Side-chain replacements in a minibinder against an Escherichia alpha/beta fold hydrolase

The target is an alpha/beta fold hydrolase from Escherichia.

Target sequence: MPTIESLYYTDSGPHNGGSGFPVIVMIPDLLTNVEIFKNQKTFLSRKYRVIVLDYQNGVFFSKENNGDILKDVAKNIIQLMDLLGIKKFIVCGIRMGGLIGLNTGFEYQDRVCGMIVMGGWSEVTNHINNQRYMLLKDEHKSHRERNDIISNILQDVTGGNRKEFRYWKKIWHSYNASALNSILLTISEPLNIEITLDKIYQPVLFMHGNDDKEVPVQSAYELEKKIKHSRFIVIPGGGHIFTITHSQTTNNVIQFWLRDYFC

Starting minibinder: MFSKEDKELLKELFSLVYYGKNGEEAFKKYMEIYEKLKKKYGDDVEEIFGFAYKYAGKMVKLFKENDEEFSKELEKSFKEYKKEKKKK

Predicted complex (target, then binder):
């Protein structure tokens, strides 16, 4: 069972002569790393302090709170913000990181002033994703079988982008068996995010690629409908990794939304 | 560069973005505009939407006040947006 031993991060540092504008904390998806937000960090750090969390070895998530990983991660984020002297911030997360961001905003409404959810999903979509990922858990599968399963998933995740397919395949193969099993168990567990959604009062931006083969855009819309003060913005032509493949449009949407709420 | 029909689709898109409209009707309108522009512009539709997301507020104010000024500023701003994109 994974325990949170440390929280690694990158930090663009203060901008405009101090802590200034809202700090943006970026939360990658499971089975990814800081590179999922590389283009956002580069663009946004021109004006904002940007912190990207780093889930080395997939050990971020703990079941100490009766298996409530959302509460554990939220607490760790707040502890990091306290250590850095950051009192108010925006959370921006992709997929699982988006759901973590929503819960952090719910649990700490006096600290989190807005949330950005990229590639979010409803509970129904979570069940579908679990079936393919659970095939990787089966220890009876050969190396060739596991490689074929990973390739099948990543072909959809990357939308056939060869550079990203090769990179993320290398990352997925770099996990040891224990780390991978811990991540897969975390993904398979039910998330209680749906209970909290009607109690979120901060502005929330939902962003989703309309060509996402893993998480249909309708499923993200079904999640967004449950939040009182939200916007839903489609990234045209974007797939599951639209933060990389459609980075300029993604960046423009984030900047436009930040201007409307946090200037 | 933009046809009369394109300008009307863009006014609708700018309004959707600027007023932050949500709900099933707004989502359907987003997708309808995307499909119409995609048919005409192919993959360049992504650049057009990126432009709209950056310039919606300016454009909404303009076309409500002065449609001829909107048309001139639309072409100017889109040209500027393309220059910025190429530098990155």
């Amino acid at each position: 069972m994974p325990t949170i031993e440390s929280l690694y991060y990158t930090d663009s540092g203060p901008h405009n002569g101090g802590s200034g504008f809202p700090v943006i904390v970026m939360i990658p998806d499971l089975l990814t790393n800081v590179e999922i937000f590389k283009n956002q960090k580069t663009f946004l750090s021109r004006k904002y302090r940007v912190i990207v969390l780093d889930y080395q070895n997939g050990v971020f998530f703990s079941k100490e709170n009766n298996g409530d990983i959302l509460k554990d991660v939220a607490k760790n984020i707040i502890q990091l913000m306290d250590l850095l002297g950051i009192k108010k911030f925006i959370v921006c997360g992709i997929r699982m990181g988006g759901l973590i961001g929503l819960n952090t905003g719910f649990e700490y409404q006096d600290r989190v002033c807005g949330m950005i959810v990229m590639g979010g999903w409803s509970e129904v979509t979570n069940h579908i994703n679990n079936q393919r990922y659970m095939l990787l858990k089966d220890e009876h599968k050969s190396h060739r079988e596991r490689n074929d399963i990973i390739s099948n998933i990543l072909q959809d995740v990357t939308g056939g982008n060869r550079k990203e397919f090769r990179y993320w395949k290398k990352i997925w193969h770099s996990y040891n068996a224990s780390a991978l099993n811990s991540i897969l168990l975390t993904i398979s567990e039910p998330l209680n995010i749906e209970i909290t959604l009607d109690k979120i009062y901060q502005p929330v931006l939902f962003m989703h690629g309309n060509d996402d083969k893993e998480v249909p855009v309708q499923s993200a819309y079904e999640l967004e409908k449950k939040i009182k003060h939200s916007r839903f913005i489609v990234i045209p032509g974007g797939g599951h990794i639209f933060t990389i493949t459609h980075s300029q449009t993604t960046n423009n949407v984030i900047q436009f939304w930040l201007r409307d709420y946090f200037c | 560069m933009f046809s009369k029909e394109d300008k009307e689709l863009l006014k609708e898109l700018f309004s959707l973005v600027y007023y932050g409209k949500n709900g099933e009707e707004a989502f359907k309108k987003y997708m309808e505009i995307y499909e119409k522009l995609k048919k005409k512009y192919g993959d360049d539709v992504e650049e057009i939407f990126g432009f709209a997301y950056k310039y919606a507020g300016k454009m909404v104010k303009l076309f409500k006040e002065n449609d001829e000024e909107f048309s001139k500023e639309l072409e100017k701003s889109f040209k500027e947006y393309k220059k910025e994109k190429k530098k990155k």

All structures here, and all judgments of whether a replacement helps binding, are computed rather than measured.

The first variant changes Phe49 to Ala in the binder's third helix. The starting design has no reliable placement on the target, so Phe49 has no known partners. Carrying this replacement, the modelled complex appears less stable than that of the parent sequence, meaning the best design so far. The variant cannot be placed reliably either, so contacts do not explain the loss.

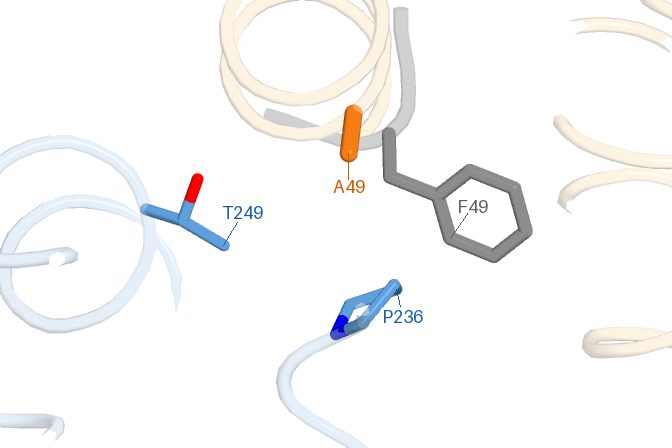
Phe49 to Ala beside target Pro236 and Thr249, with the old side chain gray, the new one orange and target residues blue. Here and below, any dashes link polar atoms that lie close in one sampled model; some don't hold up in repeat predictions, and the text doesn't count them.

The next variant changes Gly57 to Lys, further along the same helix, again with no contacts to go on. If this lysine is introduced, binding is predicted to stay about the same. The binder's position remains uncertain, and the starting design stays the parent sequence.

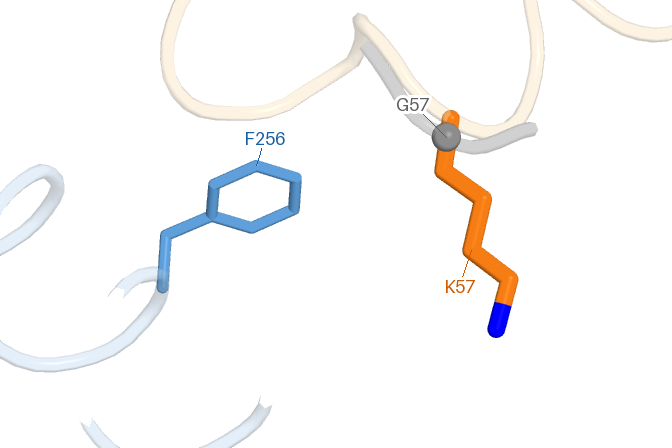
Gly57 to Lys, with target Phe256.

In the second helix, Tyr30 to Met replaces another residue whose partners cannot be assigned. The predicted outcome for engagement of the target is an improvement. The binder now takes a defined position, with Met30 just brushing target Val234. So light a contact hardly explains the gain, but a slimmer, flexible side chain may let the neighboring residues settle against the target. Met30 is carried forward.

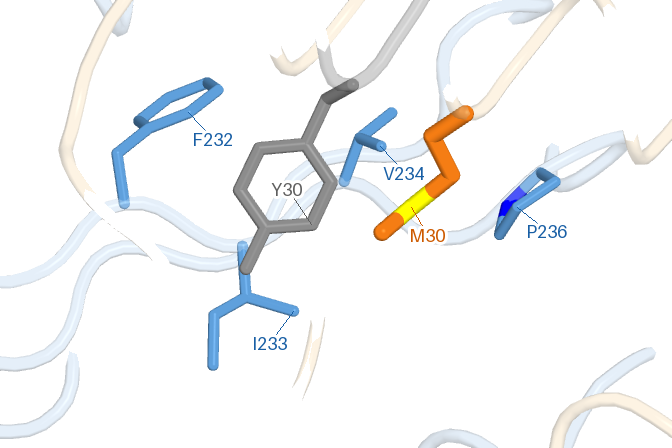
Tyr30 to Met, with target Phe232, Ile233, Val234 and Pro236.

Tyr81 to Leu, in the fourth helix, replaces a residue that hydrogen bonds to target Gln248 and Asn252. By the model's reckoning, this variant is a weaker binder than the parent sequence. It no longer docks reliably. Leucine's side chain cannot hydrogen bond to those amides, which probably costs the binder a polar anchor, and Tyr81 stays.

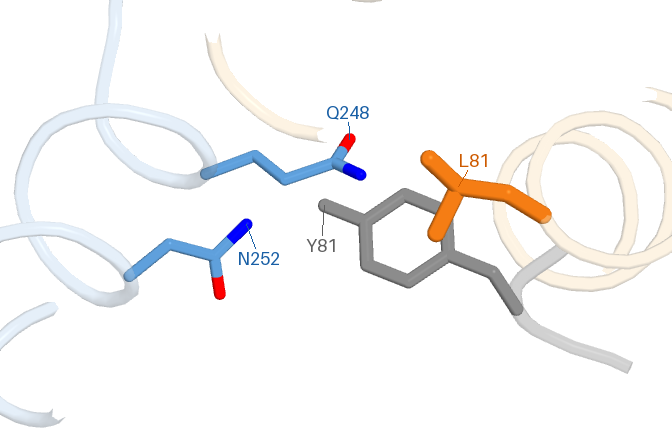
Tyr81 to Leu, with target Gln248 and Asn252.

Met31 to Ser, Glu46 to Asp and Tyr53 to Phe come together. In the second helix, Met31 rests against target Asn210 and Pro236. In the third, Glu46 touches target His246 and hydrogen bonds to Gln248 and Thr249, while Tyr53 lies against target Ile233, Thr249, Asn252 and Val253. With these replacements, the modelled complex appears far less stable than with the parent sequence. No dependable pose remains. Each replacement trims a contacting side chain, so lost reach and packing are plausible causes, but the blame cannot be divided.

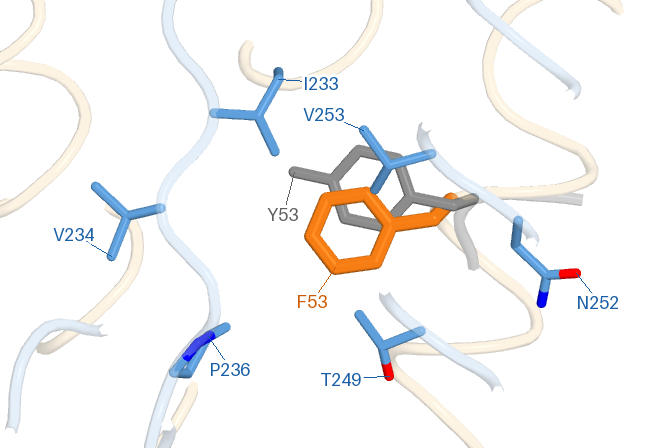
Tyr53 to Phe, with nearby target residues including Ile233, Thr249, Asn252 and Val253.

Gly57 to Lys is now tried in the Met30 background, where the glycine makes no lasting contact with the target. If lysine goes in here, binding is expected to stay about the same. Lys57 finds no regular partner either, and binder Asn22 loses its contact with target Glu224 at no evident net cost. The parent sequence is unchanged.

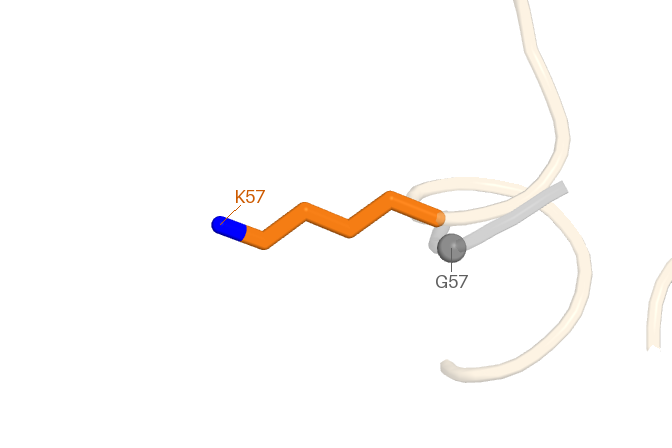
Gly57 to Lys, with no target residue near enough to be drawn.

Next door in the third helix, Ala56 to Ile replaces a small residue that also has no persistent target contact. The computed outcome for target engagement is a large improvement. Ile56 reaches target Phe256, and the likely benefit is that its branched hydrocarbon covers an aromatic surface that alanine was too short to meet. Elsewhere, binder Tyr53 gains a hydrogen bond to the backbone of target Val234, and binder Glu46 gains one to target His246, although binder Asn22 lets go of target Arg231 and Phe232. Ile56 joins the parent sequence.

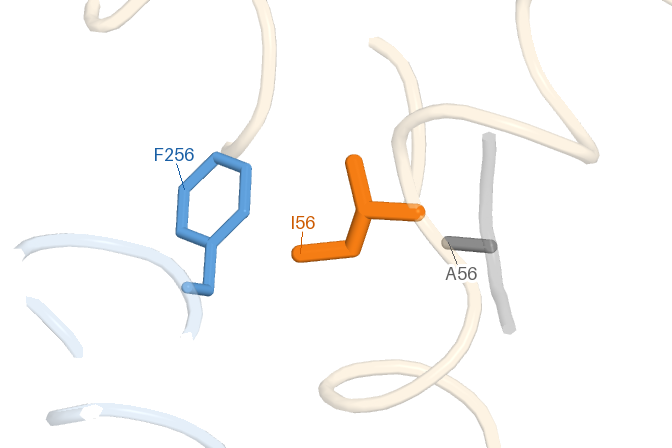
Ala56 to Ile, with target Phe256.

Another variant combines Met31 to Phe, Tyr53 to Val and Lys54 to Ser. Met31 currently touches target Asn210 and Val234. Tyr53 fits against target Ile233, Thr249 and Val253 while bonding to the Val234 backbone, and its neighbor Lys54 leans on target Asn252. The model rates this variant a far weaker binder than the parent sequence, and its placement becomes uncertain. Valine can supply neither the reach nor the hydroxyl of tyrosine, though crowding at position 31 or the shortening at 54 could matter too.

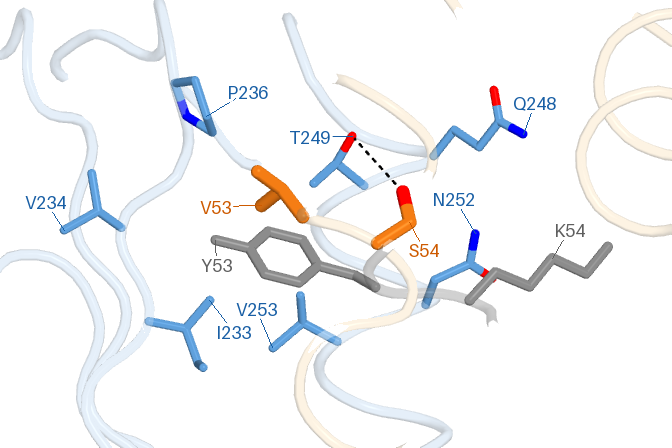
Tyr53 to Val and Lys54 to Ser, with target residues including Ile233, Val234, Thr249, Asn252 and Val253.

Tyr34 to His, Phe49 to Tyr and Tyr81 to Arg span the second, third and fourth helices. Tyr34 and Phe49 both lie against target Pro236, with Tyr34 also meeting target Asn210, while Tyr81 touches target Gln248 and hydrogen bonds to Asn252. Carrying all three, the predicted complex appears far less stable than that of the parent sequence. The binder shifts: His34 meets target Gly237, Tyr49 stays on target Pro236, and Arg81 has no consistent partner. This fits the earlier loss on replacing Tyr81, but the other two replacements may share responsibility.

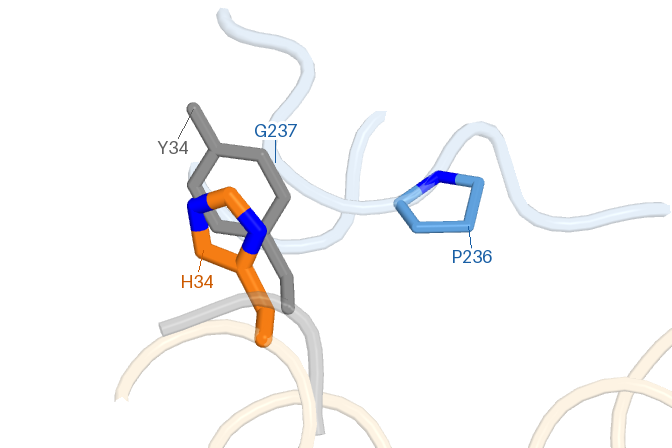
Tyr34 to His, with target Pro236 and Gly237 and the old binder laid onto the new pose.

Asn22 to Lys falls in the loop between the first two helices, where asparagine hydrogen bonds to target Glu224 and the backbone of Ser230. If this replacement is made, binding is predicted to improve. Lys22 forms a salt bridge with target Glu224 and hydrogen bonds to Ser230 and to the backbones of Glu224 and Ile227. A long, positively charged side chain probably suits this cluster of oxygen atoms better than a short, neutral amide. Lys22 is kept.

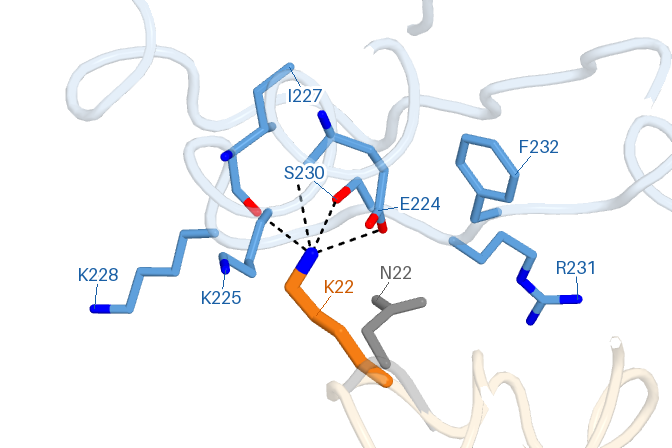
Asn22 to Lys, with target residues including Glu224, Ile227 and Ser230.

The next combination is Lys22 to Gly, Met31 to Asp and Phe51 to Lys. Lys22 holds the polar cluster just described, Met31 contacts target Val234, and Phe51, in the third helix, has no regular target partner. The predicted result for engagement is a large loss. The binder moves, leaving Gly22 grazing target Tyr221, Asp31 near the similarly charged target Asp211, and Lys51 against target Gln248. The missing salt bridge and new repulsion are both reasonable suspects, though neither is tested alone.

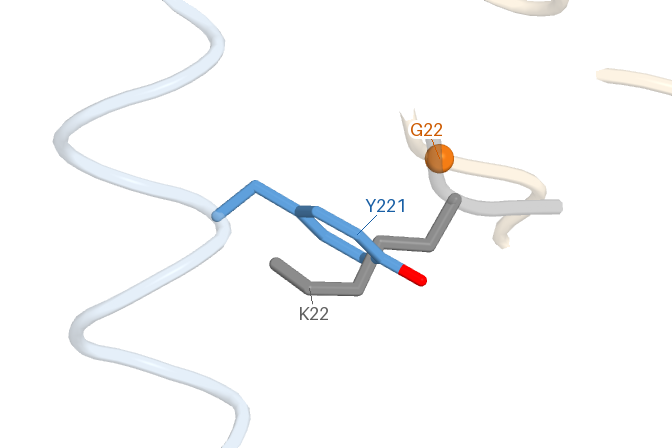
Lys22 to Gly, with target Tyr221 and the old binder superimposed on the new pose.

Glu46 to Asp is then made by itself. The glutamate sits against target Pro236 and Gly237 and hydrogen bonds to His246. By the model's estimate, the variant binds more weakly than the parent sequence. Asp46 makes only glancing contact with target Pro236, His246 and Thr249. Since the charge is unchanged, the likely problem is length: aspartate is one methylene shorter and seems unable to maintain the bond to histidine.

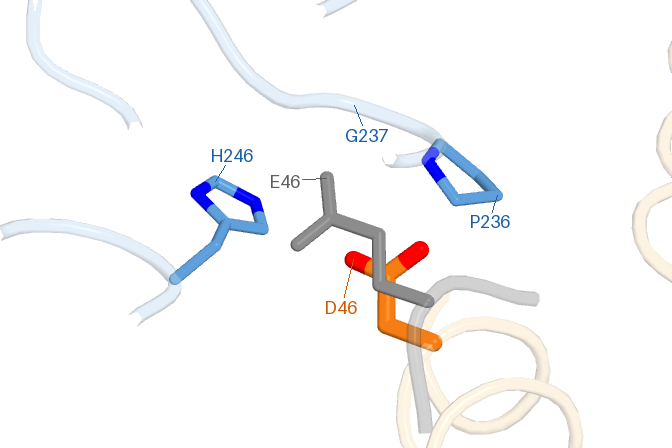
Glu46 to Asp, with target Pro236, Gly237 and His246.

Lys54 to Glu reverses the charge of a side chain lying against target Asn252. With glutamate there, the computed complex appears far less stable than that of the parent sequence. Glu54 actually gains a hydrogen bond to target Asn252, but binder Tyr81 and the backbone of binder Gly50 lose theirs to that residue, and Tyr81 also leaves target Gln248. The new bond may displace a more useful arrangement, so Lys54 stays.

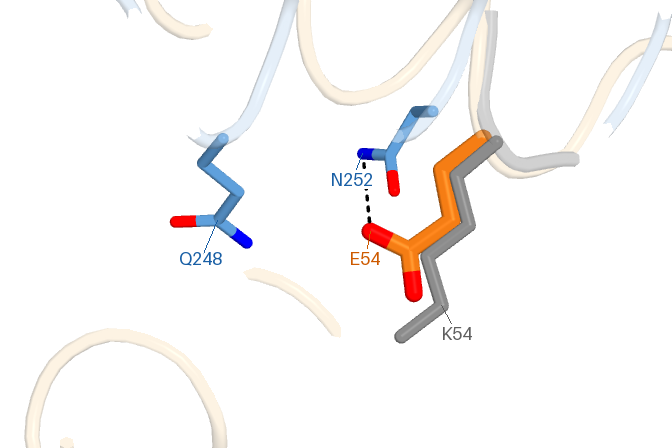
Lys54 to Glu, with target Gln248 and Asn252.

Phe27 to Tyr, Gly57 to Lys and Lys85 to Gln are introduced together. Phe27, in the second helix, nestles against target Val217, Tyr221 and Phe232. Gly57 has no lasting partner, and Lys85, in the fourth helix, touches target Gln248. If all three are made, binding is expected to improve. Tyr27 keeps the ring's contacts and adds target Val234, while Lys57 only skims target Arg259 and Gln85 only skims target Gln248. The added packing makes Tyr27 a plausible contributor, but no variant isolates the source of the gain. All three enter the parent sequence.

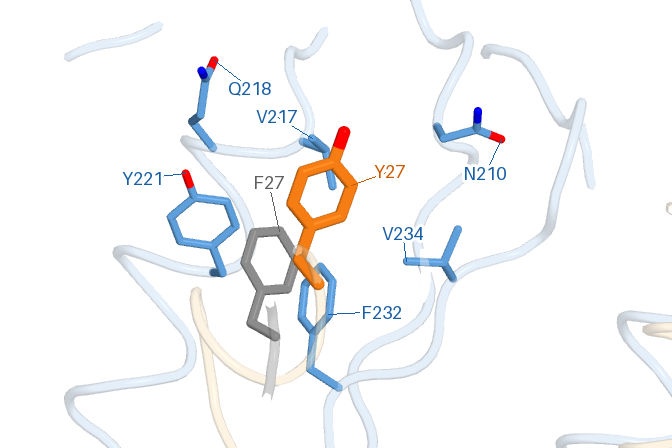
Phe27 to Tyr, with target residues including Val217, Tyr221, Phe232 and Val234.

Tyr27 to Glu then replaces the ring that contacts target Val217, Tyr221, Phe232 and Val234. For engagement of the target, the modelled outcome is a large loss. Glu27 retains only target Tyr221, and binder Lys22 loses its bond to the backbone of target Ile227. This largely hydrophobic patch probably needs a broad nonpolar surface and offers little to compensate a carboxylate for leaving water. Tyr27 stays.

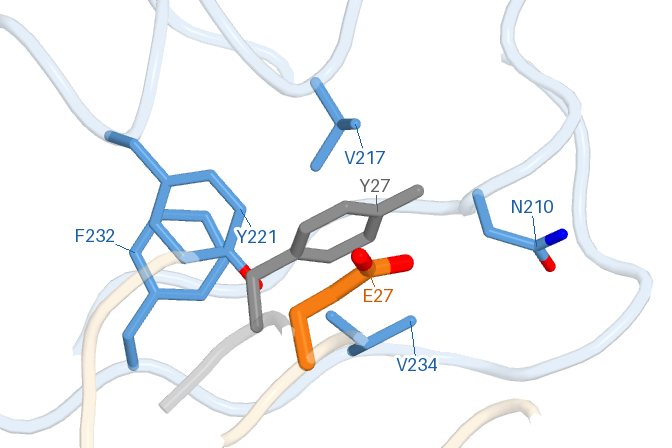
Tyr27 to Glu, with target Asn210, Val217, Tyr221, Phe232 and Val234.

Ala26 to Gly alters the adjacent position in the second helix, which has no sustained target contact. By the model's reckoning, this variant is about as good a binder as the parent sequence. Gly26 does not engage the target either, and although binder Met30 loses touch with target Ile233, the alanine methyl seems to matter little. The replacement is not adopted.

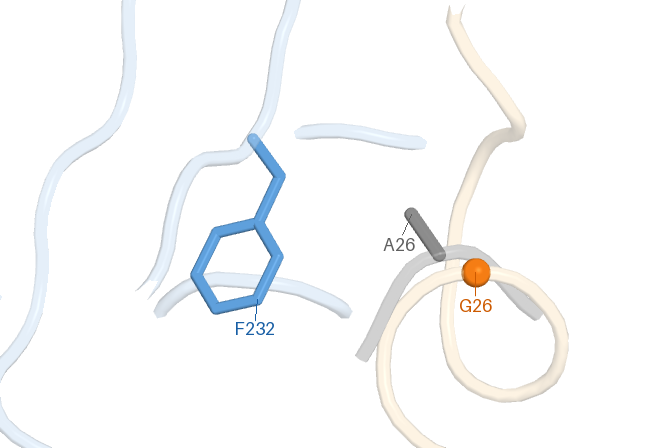
Ala26 to Gly, with target Phe232.

Lys22 to Arg returns to the loop, where lysine pairs with target Glu224 and hydrogen bonds to Ser230 and the Glu224 and Ile227 backbones. Carrying arginine, the predicted complex appears about as stable as that of the parent sequence. Arg22 reproduces these interactions, suggesting that either long, positive side chain will serve. Binder Lys57 also gains a salt bridge with target Asp260, without a clear overall benefit. Lys22 is retained.

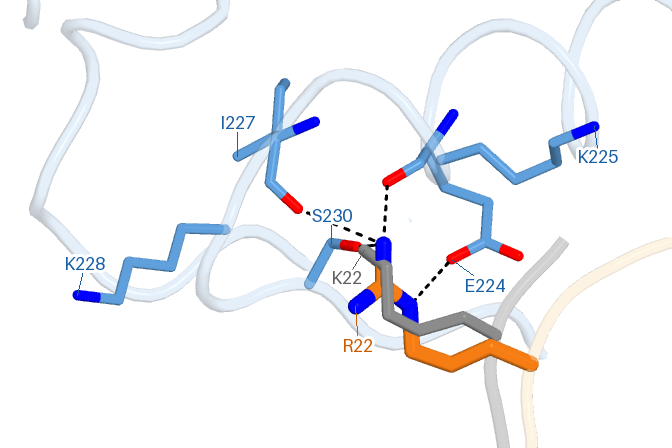
Lys22 to Arg, with target Glu224, Lys225, Ile227, Lys228 and Ser230.

The best design overall carries Asn22 to Lys, Phe27 to Tyr, Tyr30 to Met, Ala56 to Ile, Gly57 to Lys and Lys85 to Gln. It has a confidently modelled interface and is predicted to bind far better than the starting design.

Final sequence: MFSKEDKELLKELFSLVYYGKKGEEAYKKMMEIYEKLKKKYGDDVEEIFGFAYKYIKKMVKLFKENDEEFSKELEKSFKEYKKEQKKK

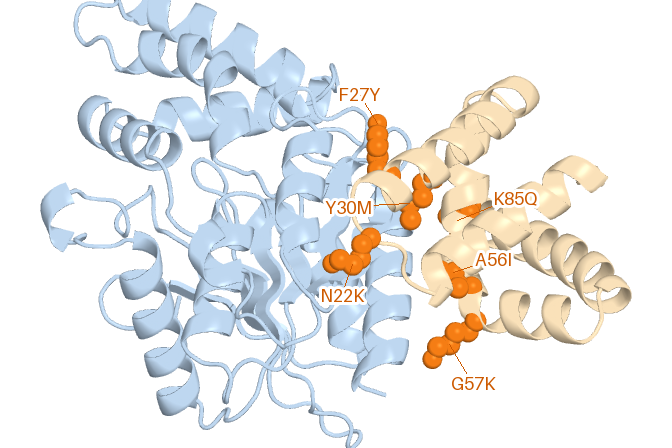
The whole final complex, with the target pale blue, the binder pale orange and side chains that differ from the start as orange spheres.

For this target, the predictions favor a binder that covers its hydrophobic surface with well-fitted side chains. That means an aromatic ring at binder position 27 against target Val217, Tyr221 and Phe232, and a sizeable aliphatic residue such as isoleucine at 56 against target Phe256. At 30, beside target Ile233 and Val234, flexible methionine is preferred to tyrosine. Binder Tyr53, which combines packing with a bond to the target backbone, also looks worth keeping, as do Met31 and the Tyr34 and Phe49 rings on target Pro236, though the evidence for these comes mostly from combined replacements.

Around that surface, the predictions favor polar side chains with enough reach: lysine or arginine at 22 for target Glu224 and nearby backbone oxygens, glutamate at 46 for target His246, and Tyr81 together with Lys54 at target Asn252. They disfavor glutamate at 27 or 54, shortening Glu46, and giving up Tyr81. An acid at 31, close to target Asp211, is also suspect.